# Nanobody substitutions against a Pseudomonas DUF3630 domain-containing protein

Target, the DUF3630 domain-containing protein from Pseudomonas: MKQLEFEKVGDINSFFPYLCVYFKGESEPFMDVGISEKGVIEFTFYPSKKNVVLSISQWEELSARAQVFLMAELRNKEFE

Starting nanobody (both chains are numbered sequentially): QVQLQESGGGLVQAGGSLRLSCAASERTFSLSVMGWFRQGPGKEREFAAAIILSGGSTYYADSVKGRFTISRDNDKNTVYLQMNSLKPDDTAVYYCAAVRLGLDEDGGLRLTKMYWGQGTQVTVSS

Structure prediction before any mutation:
């Protein structure tokens, strides 16, 4: 099972950065985690030569990391 | 309503350790994530560490990874931050935070409520 790696990347055209997700050892991300204007998590999967295959534990890790990313980025925004 | 009470801050020499605690006033069934943020002098508040309450997974900012450990007391609504190998750059006010996540009408996951502690000062002298 390949380890997931995460990299936060700034986006000059957006108020929020996005969180790129890699399989360890690969130079290109297979997806990112973004935040919409309304503060909603969005997953964007990129085209690839190979199928992207995730275990249920990788899926759970992705979900958990997205929740932490949302918490970290919305810490000072207008929300209740 | 969730209230967060922090403790454990103080003055410590570089290389030393401190353990911060954060107690939540109610059961955490409605909370999704608890964690710690910090704000150093003249800096923006930044993420330090978080724990997912449903499964116990932990996550850290790169600047603290390997030195800080977040944990949870399974019998209590309390989260801890064990801080080892402290550096002067770790000097900050540390804030406990907790979030409730929810689904909107389209099934999108969003933050519905965020709770903050009052903050506890950690000062690391060289």
């Amino acid at each position: 099972m390949k380890q997931l790696e995460f990299e936060k990347v700034g986006d000059i055209n957006s108020f929020f950065p996005y969180l790129c997700v890699y399989f360890k050892g690969e130079s290109e991300p297979f997806m990112d985690v973004g935040i919409s204007e309304k503060g909603v998590i969005e997953f964007t999967f990129y085209p690839s030569k190979k199928n992207v295959v995730l275990s249920i534990s990788q899926w759970e890790e992705l979900s958990a990391r997205a929740q932490v990313f949302l918490m970290a980025e919305l810490r000072n925004k207008e929300f209740e | 309503q969730v209230q967060l009470q922090e403790s454990g801050g103080g003055l410590v020499q570089a290389g030393g350790s401190l353990r911060l605690s954060c107690a939540a006033s109610e059961r955490t069934f409605s909370l999704s994530v608890m964690g710690w943020f910090r704000q150093g002098p003249g800096k923006e508040r930044e993420f330090a560490a978080a724990i997912i309450l449903s499964g116990g997974s932990t996550y850290y900012a790169d600047s603290v990874k390997g030195r800080f450990t977040i944990s949870r007391d399974n019998d209590k609504n309390t989260v801890y931050l064990q801080m080892n190998s402290l550096k002067p750059d770790d000097t900050a006010v540390y804030y406990c935070a907790a979030v409730r996540l929810g689904l909107d009408e389209d099934g999108g996951l969003r933050l519905t409520k965020m709770y903050w502690g009052q903050g506890t000062q950690v000062t690391v002298s060289s």

All structures and changes in binding described here are computational predictions, unconfirmed by measurement.

## The target helix and its margins

Design 1 introduces G35L, Y59R and V99S and is predicted to underperform the baseline, here the starting nanobody. In the baseline, binder Tyr59 in CDR2 rests on Ala64, Arg65 and Val68 of the target helix. Binder Val99 in CDR3 packs against target Met71, which Gly35 in CDR1 only grazes. The variant cannot be placed reliably, so its contacts are unknown. Arg59 may be repelled by target Arg65, and Ser99 offers Met71 less nonpolar surface. The baseline is retained.

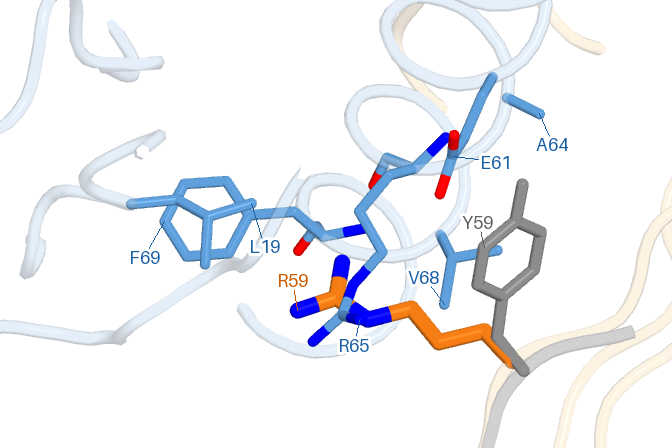
Y59R laid onto the baseline pose near target Ala64, Arg65 and Val68, with the old side chain gray, the new one orange and target residues blue. Here and below, any dashes link polar atoms that lie close in one sampled model; only those that persist from model to model count as bonds in the text.

With I52M and G108W, design 2 likely ranks below the baseline as a binder. Binder Ile52 in CDR2 originally covers target Ala64 and Val68, while Gly108 in CDR3 brushes Val40 on a target strand. No dependable complex emerges. Methionine is more flexible than isoleucine, and tryptophan adds bulk while restricting the backbone, so either could unsettle the fit.

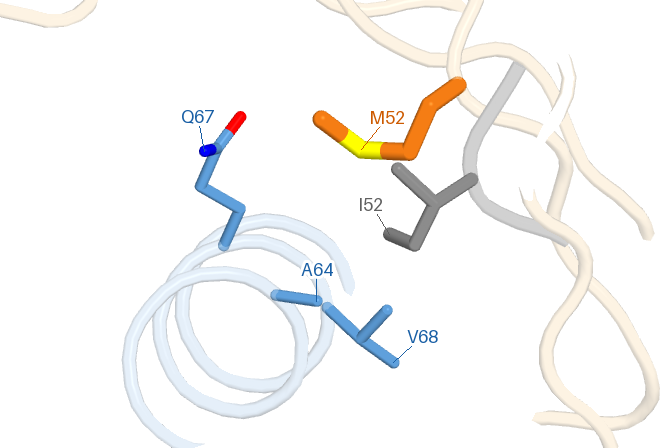
I52M beside target Ala64, Gln67 and Val68.

Design 3, carrying G35S and D104Y, is a predicted loser for binding. Binder Gly35 and the CDR3 residue Asp104 make only marginal contact, with target Met71 and Val40 respectively. The variant's position on the target is uncertain, and such faint starting contacts do not explain why.

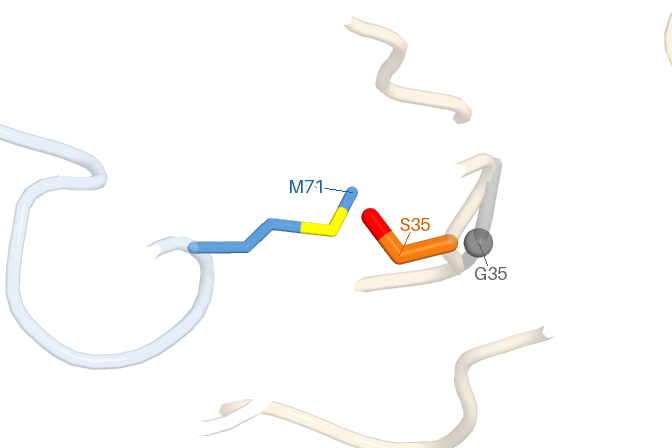
G35S overlaid on the baseline pose near target Met71.

In design 4, the CDR3 pair A98G and K113N is a computed loss for binding. Binder Lys113 forms a salt bridge with Glu80 in a target loop, and Ala98 just reaches target Met71. The new binding mode is unresolved. Asparagine cannot supply the charge for that bridge, and glycine may loosen the base of CDR3.

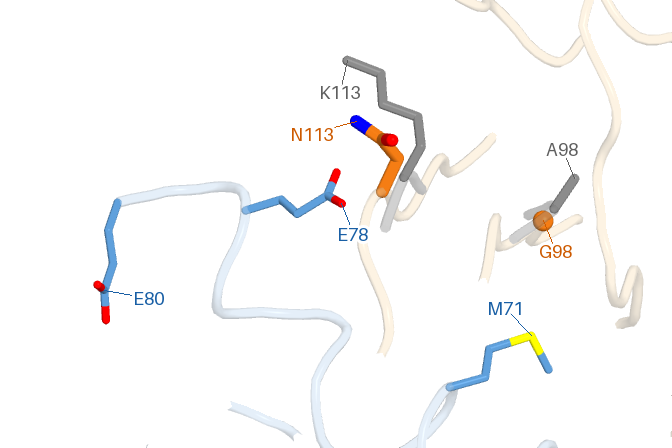
K113N and A98G with target Met71, Glu78 and Glu80.

Once A50L and K113R are considered in design 5, binding is expected to decrease relative to the baseline. Binder Ala50 in CDR2 sits against target Val68, and leucine may be too large for that space. Arginine preserves the charge with which binder Lys113 meets target Glu80, yet the pair yields no trustworthy arrangement.

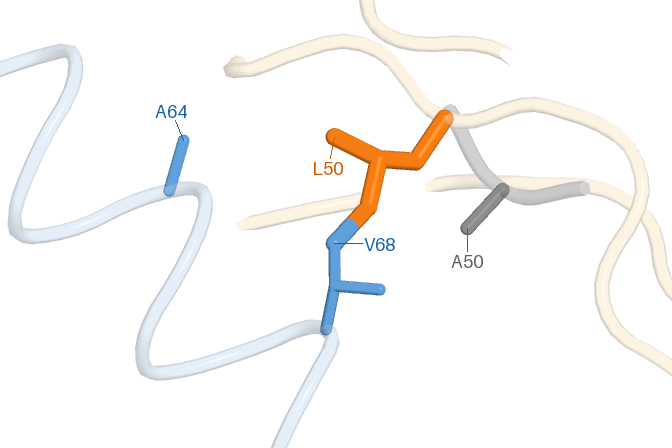
A50L next to target Ala64 and Val68.

For design 6, modeling suggests that V33Y and I52T loosen binding. Binder Val33 in CDR1 and Ile52 present compact hydrocarbon side chains to the target helix, the first to Met71 and the second to Ala64 and Val68. No clear docking geometry results. Tyrosine may crowd Met71, while threonine brings a hydroxyl to a nonpolar patch.

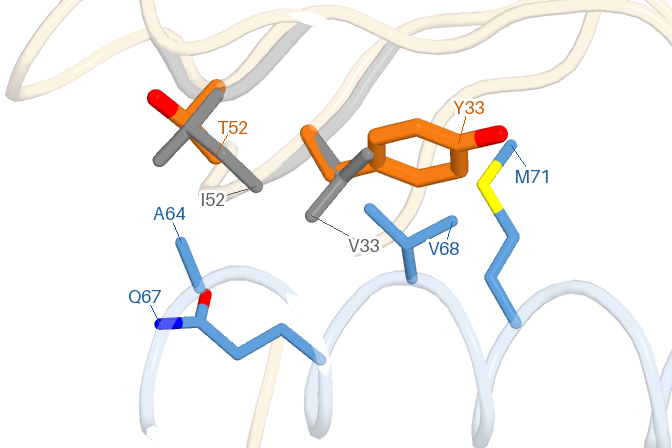
V33Y and I52T superposed on the baseline pose with target Ala64, Val68 and Met71.

Design 7 combines I52M with R110Y and is predicted to fall short of the baseline. Binder Arg110 in CDR3 leans on target Val40, and Ile52 on Ala64 and Val68; their replacements cannot be located with confidence. Both designs containing Met52 fare worse, which casts suspicion on it, although each carries a second substitution.

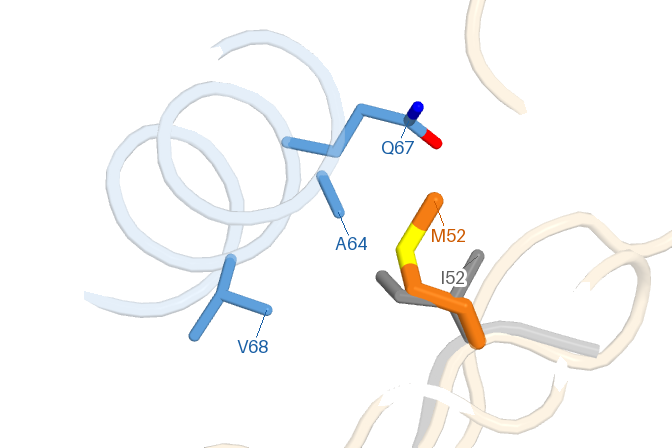
I52M mapped onto the baseline pose beside target Ala64, Gln67 and Val68.

## CDR3 and CDR2 across the strand, helix and loop

With D104E, L109P and T112D, all in CDR3, design 8 likely ranks beneath the baseline. Binder Leu109 makes a main-chain hydrogen bond with the backbone of Ile41 on the target strand. Binder Asp104 scarcely meets target Val40, and Thr112 has no persistent partner. The variant finds no convincing placement. Proline lacks an amide hydrogen and constrains the backbone, so it may disrupt the pairing with the strand.

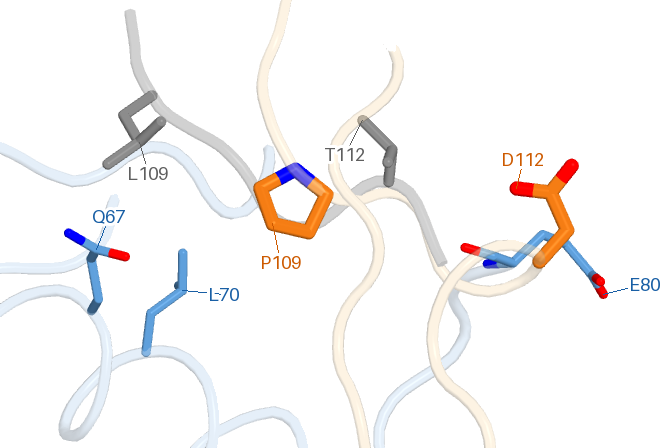
L109P and T112D laid onto the baseline pose, with target Gln67, Leu70 and Glu80.

Design 9, with V33S, V99I and M114W, comes out as a predicted loser for binding. Binder Val33, Val99 and the CDR3 residue Met114 all pack against target Met71, and Met114 also reaches target Arg75. Shrinking one side chain and enlarging two may spoil their joint fit around Met71, but the modeled complex is too uncertain to show this.

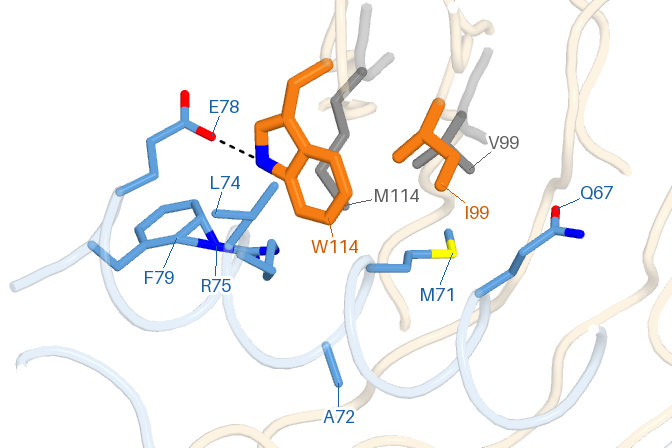
M114W and V99I among target Met71, Leu74, Arg75 and Phe79.

In design 10, Y59V, A97L and L101P amount to a computed loss for binding. Binder Tyr59 spans target Ala64, Arg65 and Val68, while in CDR3 Leu101 lies against target Gln67 and Ala97 skims Met71. No reliable interface replaces these contacts. Valine probably covers less of the helix than tyrosine, and proline may reshape CDR3. The starting nanobody remains the baseline.

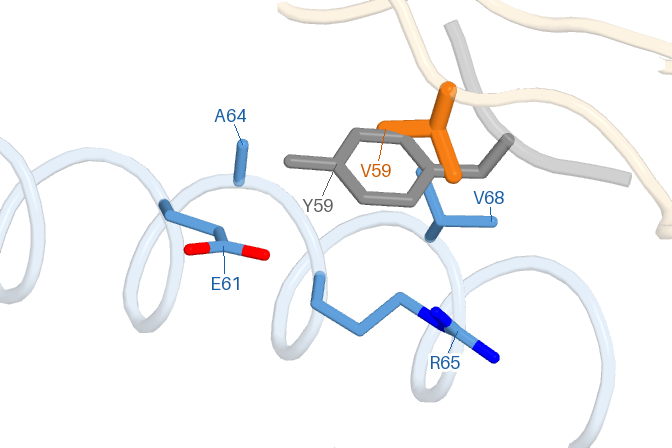
Y59V facing target Glu61, Ala64, Arg65 and Val68.

Once R110S, L111I and M114F are considered in design 11, binding is expected to increase greatly over the baseline. Binder Ser110 keeps the contact that arginine made with target Val40, so a long cationic side chain appears unnecessary there. Ile111, like leucine before it, nestles against target Leu70, Leu74 and Phe79. Phe114 retains methionine's contacts with target Met71 and Arg75 and adds Phe79. A rigid aromatic ring plausibly fills this largely nonpolar site better, although the credit cannot be divided among the substitutions. All three are carried forward as the new baseline.

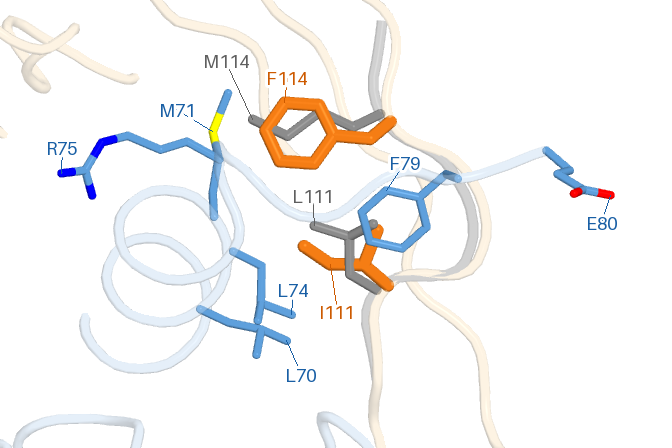
L111I and M114F with target Leu70, Met71, Leu74, Arg75 and Phe79.

For design 12, modeling suggests that A97S and T112S weaken binding sharply against this baseline. Binder Ala97 and Thr112 lie at the fringe of the interface, lightly touching target Met71 and Phe79 respectively. These modest changes leave no credible bound position, a result the contacts do not account for.

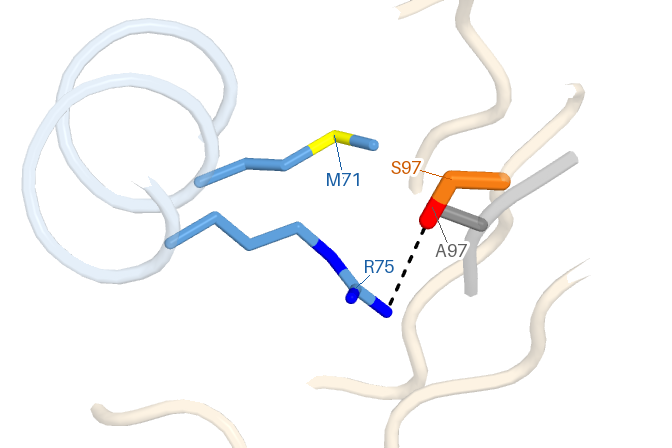
A97S near target Met71 and Arg75.

Design 13 applies Y59A, V99S and S110P and is predicted to underperform the baseline by a wide margin. The original binder residues pack against the target at Ala64, Arg65 and Val68 (Tyr59), Met71 (Val99) and Val40 (Ser110). The variant's orientation is indeterminate. The first two substitutions remove surface that covers the helix, and proline may distort the neighboring backbone bond between binder Leu109 and target Ile41. Design 11 stays the baseline.

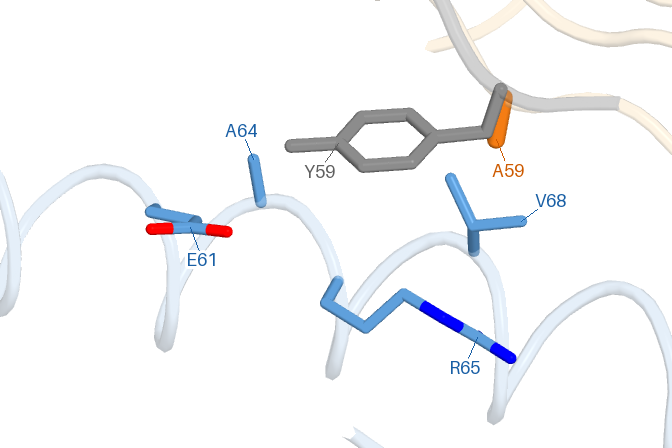
Y59A overlaid on the baseline pose with target Glu61, Ala64, Arg65 and Val68.

## Around target Met71 and Phe79

With S32Q and F114Y, design 14 likely ranks above the baseline as a binder. In CDR1, binder Gln32 merely brushes target Gln67, as serine did. Binder Tyr114 preserves the ring's packing against target Met71, Arg75 and Phe79 and gains a hydrogen bond to the Met71 backbone. That bond, presumably made by the added hydroxyl, is the most plausible source of the improvement, though F114Y is not tested alone. Both substitutions enter the baseline.

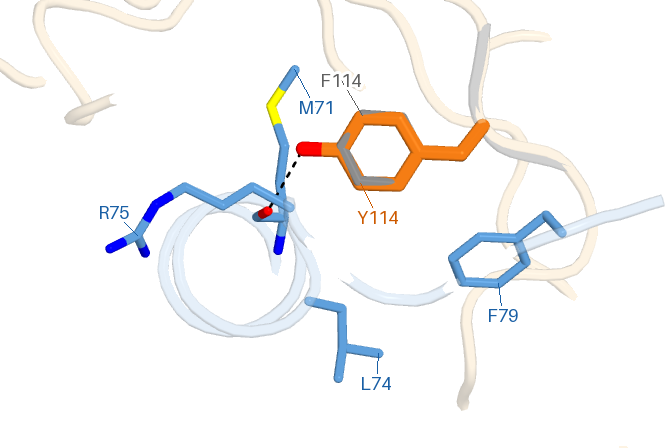
F114Y surrounded by target Met71, Leu74, Arg75 and Phe79.

Design 15, carrying Y59D and Y114K, is predicted to be a heavy loser for binding. This variant can be placed on the target. Binder Asp59 forms a salt bridge with target Arg65 and still touches Val68, but gives up Ala64. Binder Lys114 packs only against target Leu74, forfeiting the hydrogen bond and the contacts with Met71, Arg75 and Phe79.

Elsewhere, binder Ile52 picks up target Gln67 and Val68, while binder Phe47, Ile111 and Trp116 lose their packing on target Val68, Phe79 and Arg75 respectively. A new salt bridge apparently cannot compensate for removing two aromatic rings, and Lys114 may also sit poorly near the like-charged Arg75.

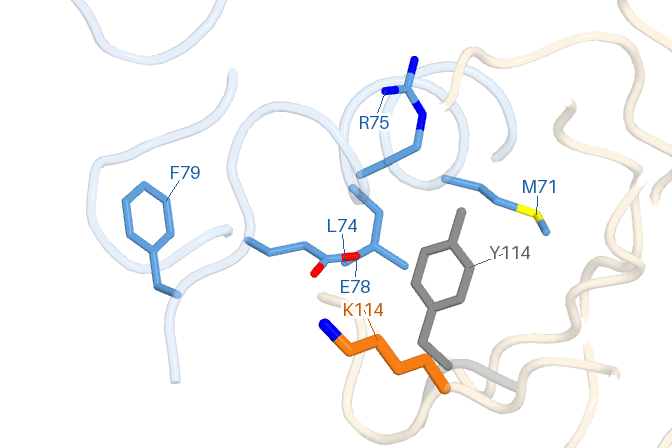
Y114K with target Met71, Leu74, Arg75 and Phe79.

In design 16, G35W, L109D and I111Y are a large computed loss for binding. In the baseline, binder Gly35 lies at the edge of target Met71, Leu109 pairs with the Ile41 backbone, and Ile111 fits among Leu70, Leu74 and Phe79. No well-defined complex is obtained. Tryptophan and tyrosine may overfill their sites, and aspartate replaces a nonpolar side chain with a charge beside the target strand.

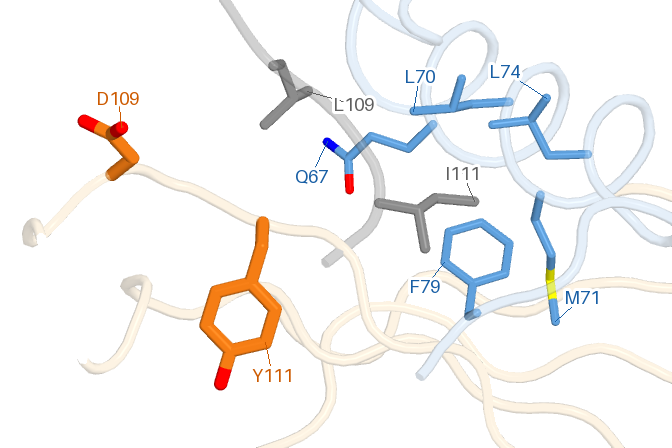
I111Y and L109D superposed on the baseline pose with target Leu70, Leu74 and Phe79.

Once I111L and K113E are considered in design 17, binding is expected to drop steeply, and the variant's contacts cannot be assigned. Leucine at binder position 111 reaches the same target Leu70, Leu74 and Phe79 in the starting nanobody, so it seems unlikely to abolish the fit by itself. Binder Lys113 now only grazes target Glu80, but a glutamate there could repel it. Neither substitution is kept.

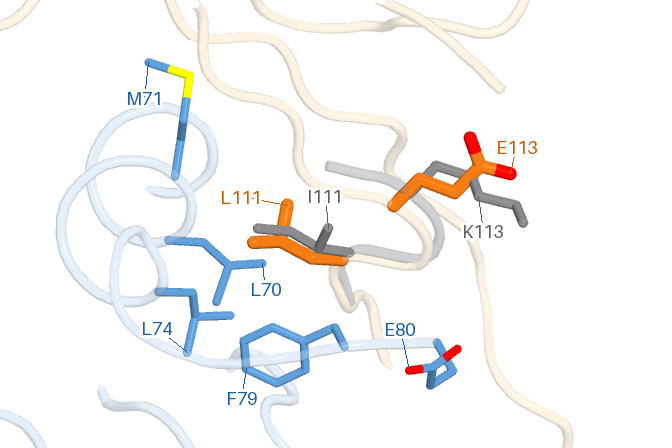
I111L and K113E with target Leu70, Leu74, Phe79 and Glu80.

## What the target wants from a binder

Design 14 is the best overall, carrying S32Q, R110S, L111I and M114Y. It is predicted to bind far better than the starting nanobody, with moderate confidence in its modeled interface.

Final nanobody: QVQLQESGGGLVQAGGSLRLSCAASERTFSLQVMGWFRQGPGKEREFAAAIILSGGSTYYADSVKGRFTISRDNDKNTVYLQMNSLKPDDTAVYYCAAVRLGLDEDGGLSITKYYWGQGTQVTVSS

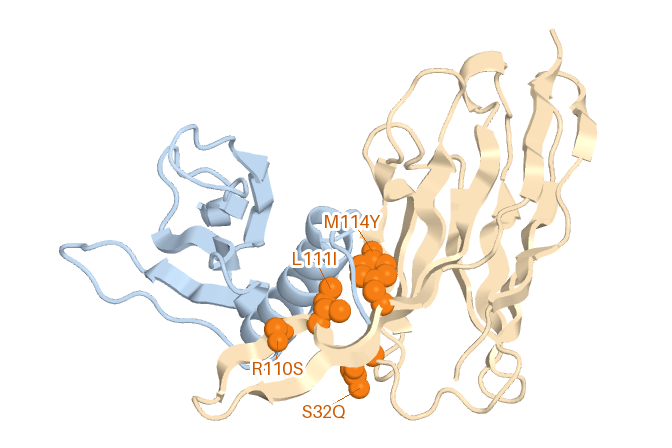
The whole final complex, with the target pale blue, the binder pale orange and side chains that differ from the start as orange spheres.

The predictions favor close, mostly nonpolar coverage of the target helix and the loop after it. Target Met71 is central, contacted by binder Val33, Phe37, Val99 and Tyr114. At position 114, the favored residue is tyrosine, which spans target Met71, Arg75 and Phe79 and hydrogen-bonds to the Met71 backbone. Phenylalanine also suits the site, whereas the designs with tryptophan or lysine fare worse. At 111, a branched aliphatic side chain, isoleucine in the best design, fits target Leu70, Leu74 and Phe79.

Along the helix, the models favor keeping a small Ala50, aliphatic Ile52 and Leu101, and aromatic Tyr59 against target Ala64, Arg65, Gln67 and Val68. The binder framework contributes too: Phe47 covers target Val68 and Ala72, while Phe37, Trp116 and the Arg45 backbone engage Arg75. At the strand, the binder backbone at 109 pairs with target Ile41, and serine suffices at 110 beside Val40.

The predictions disfavor proline at binder positions 101, 109 and 110, added bulk at 35 and 50, serine at 33 or 99, a negative charge at 113, and exchanging the rings at 59 and 114 for charged side chains. Because every design changes several residues, these cautions are inferred from combinations and remain uncertain for any single substitution.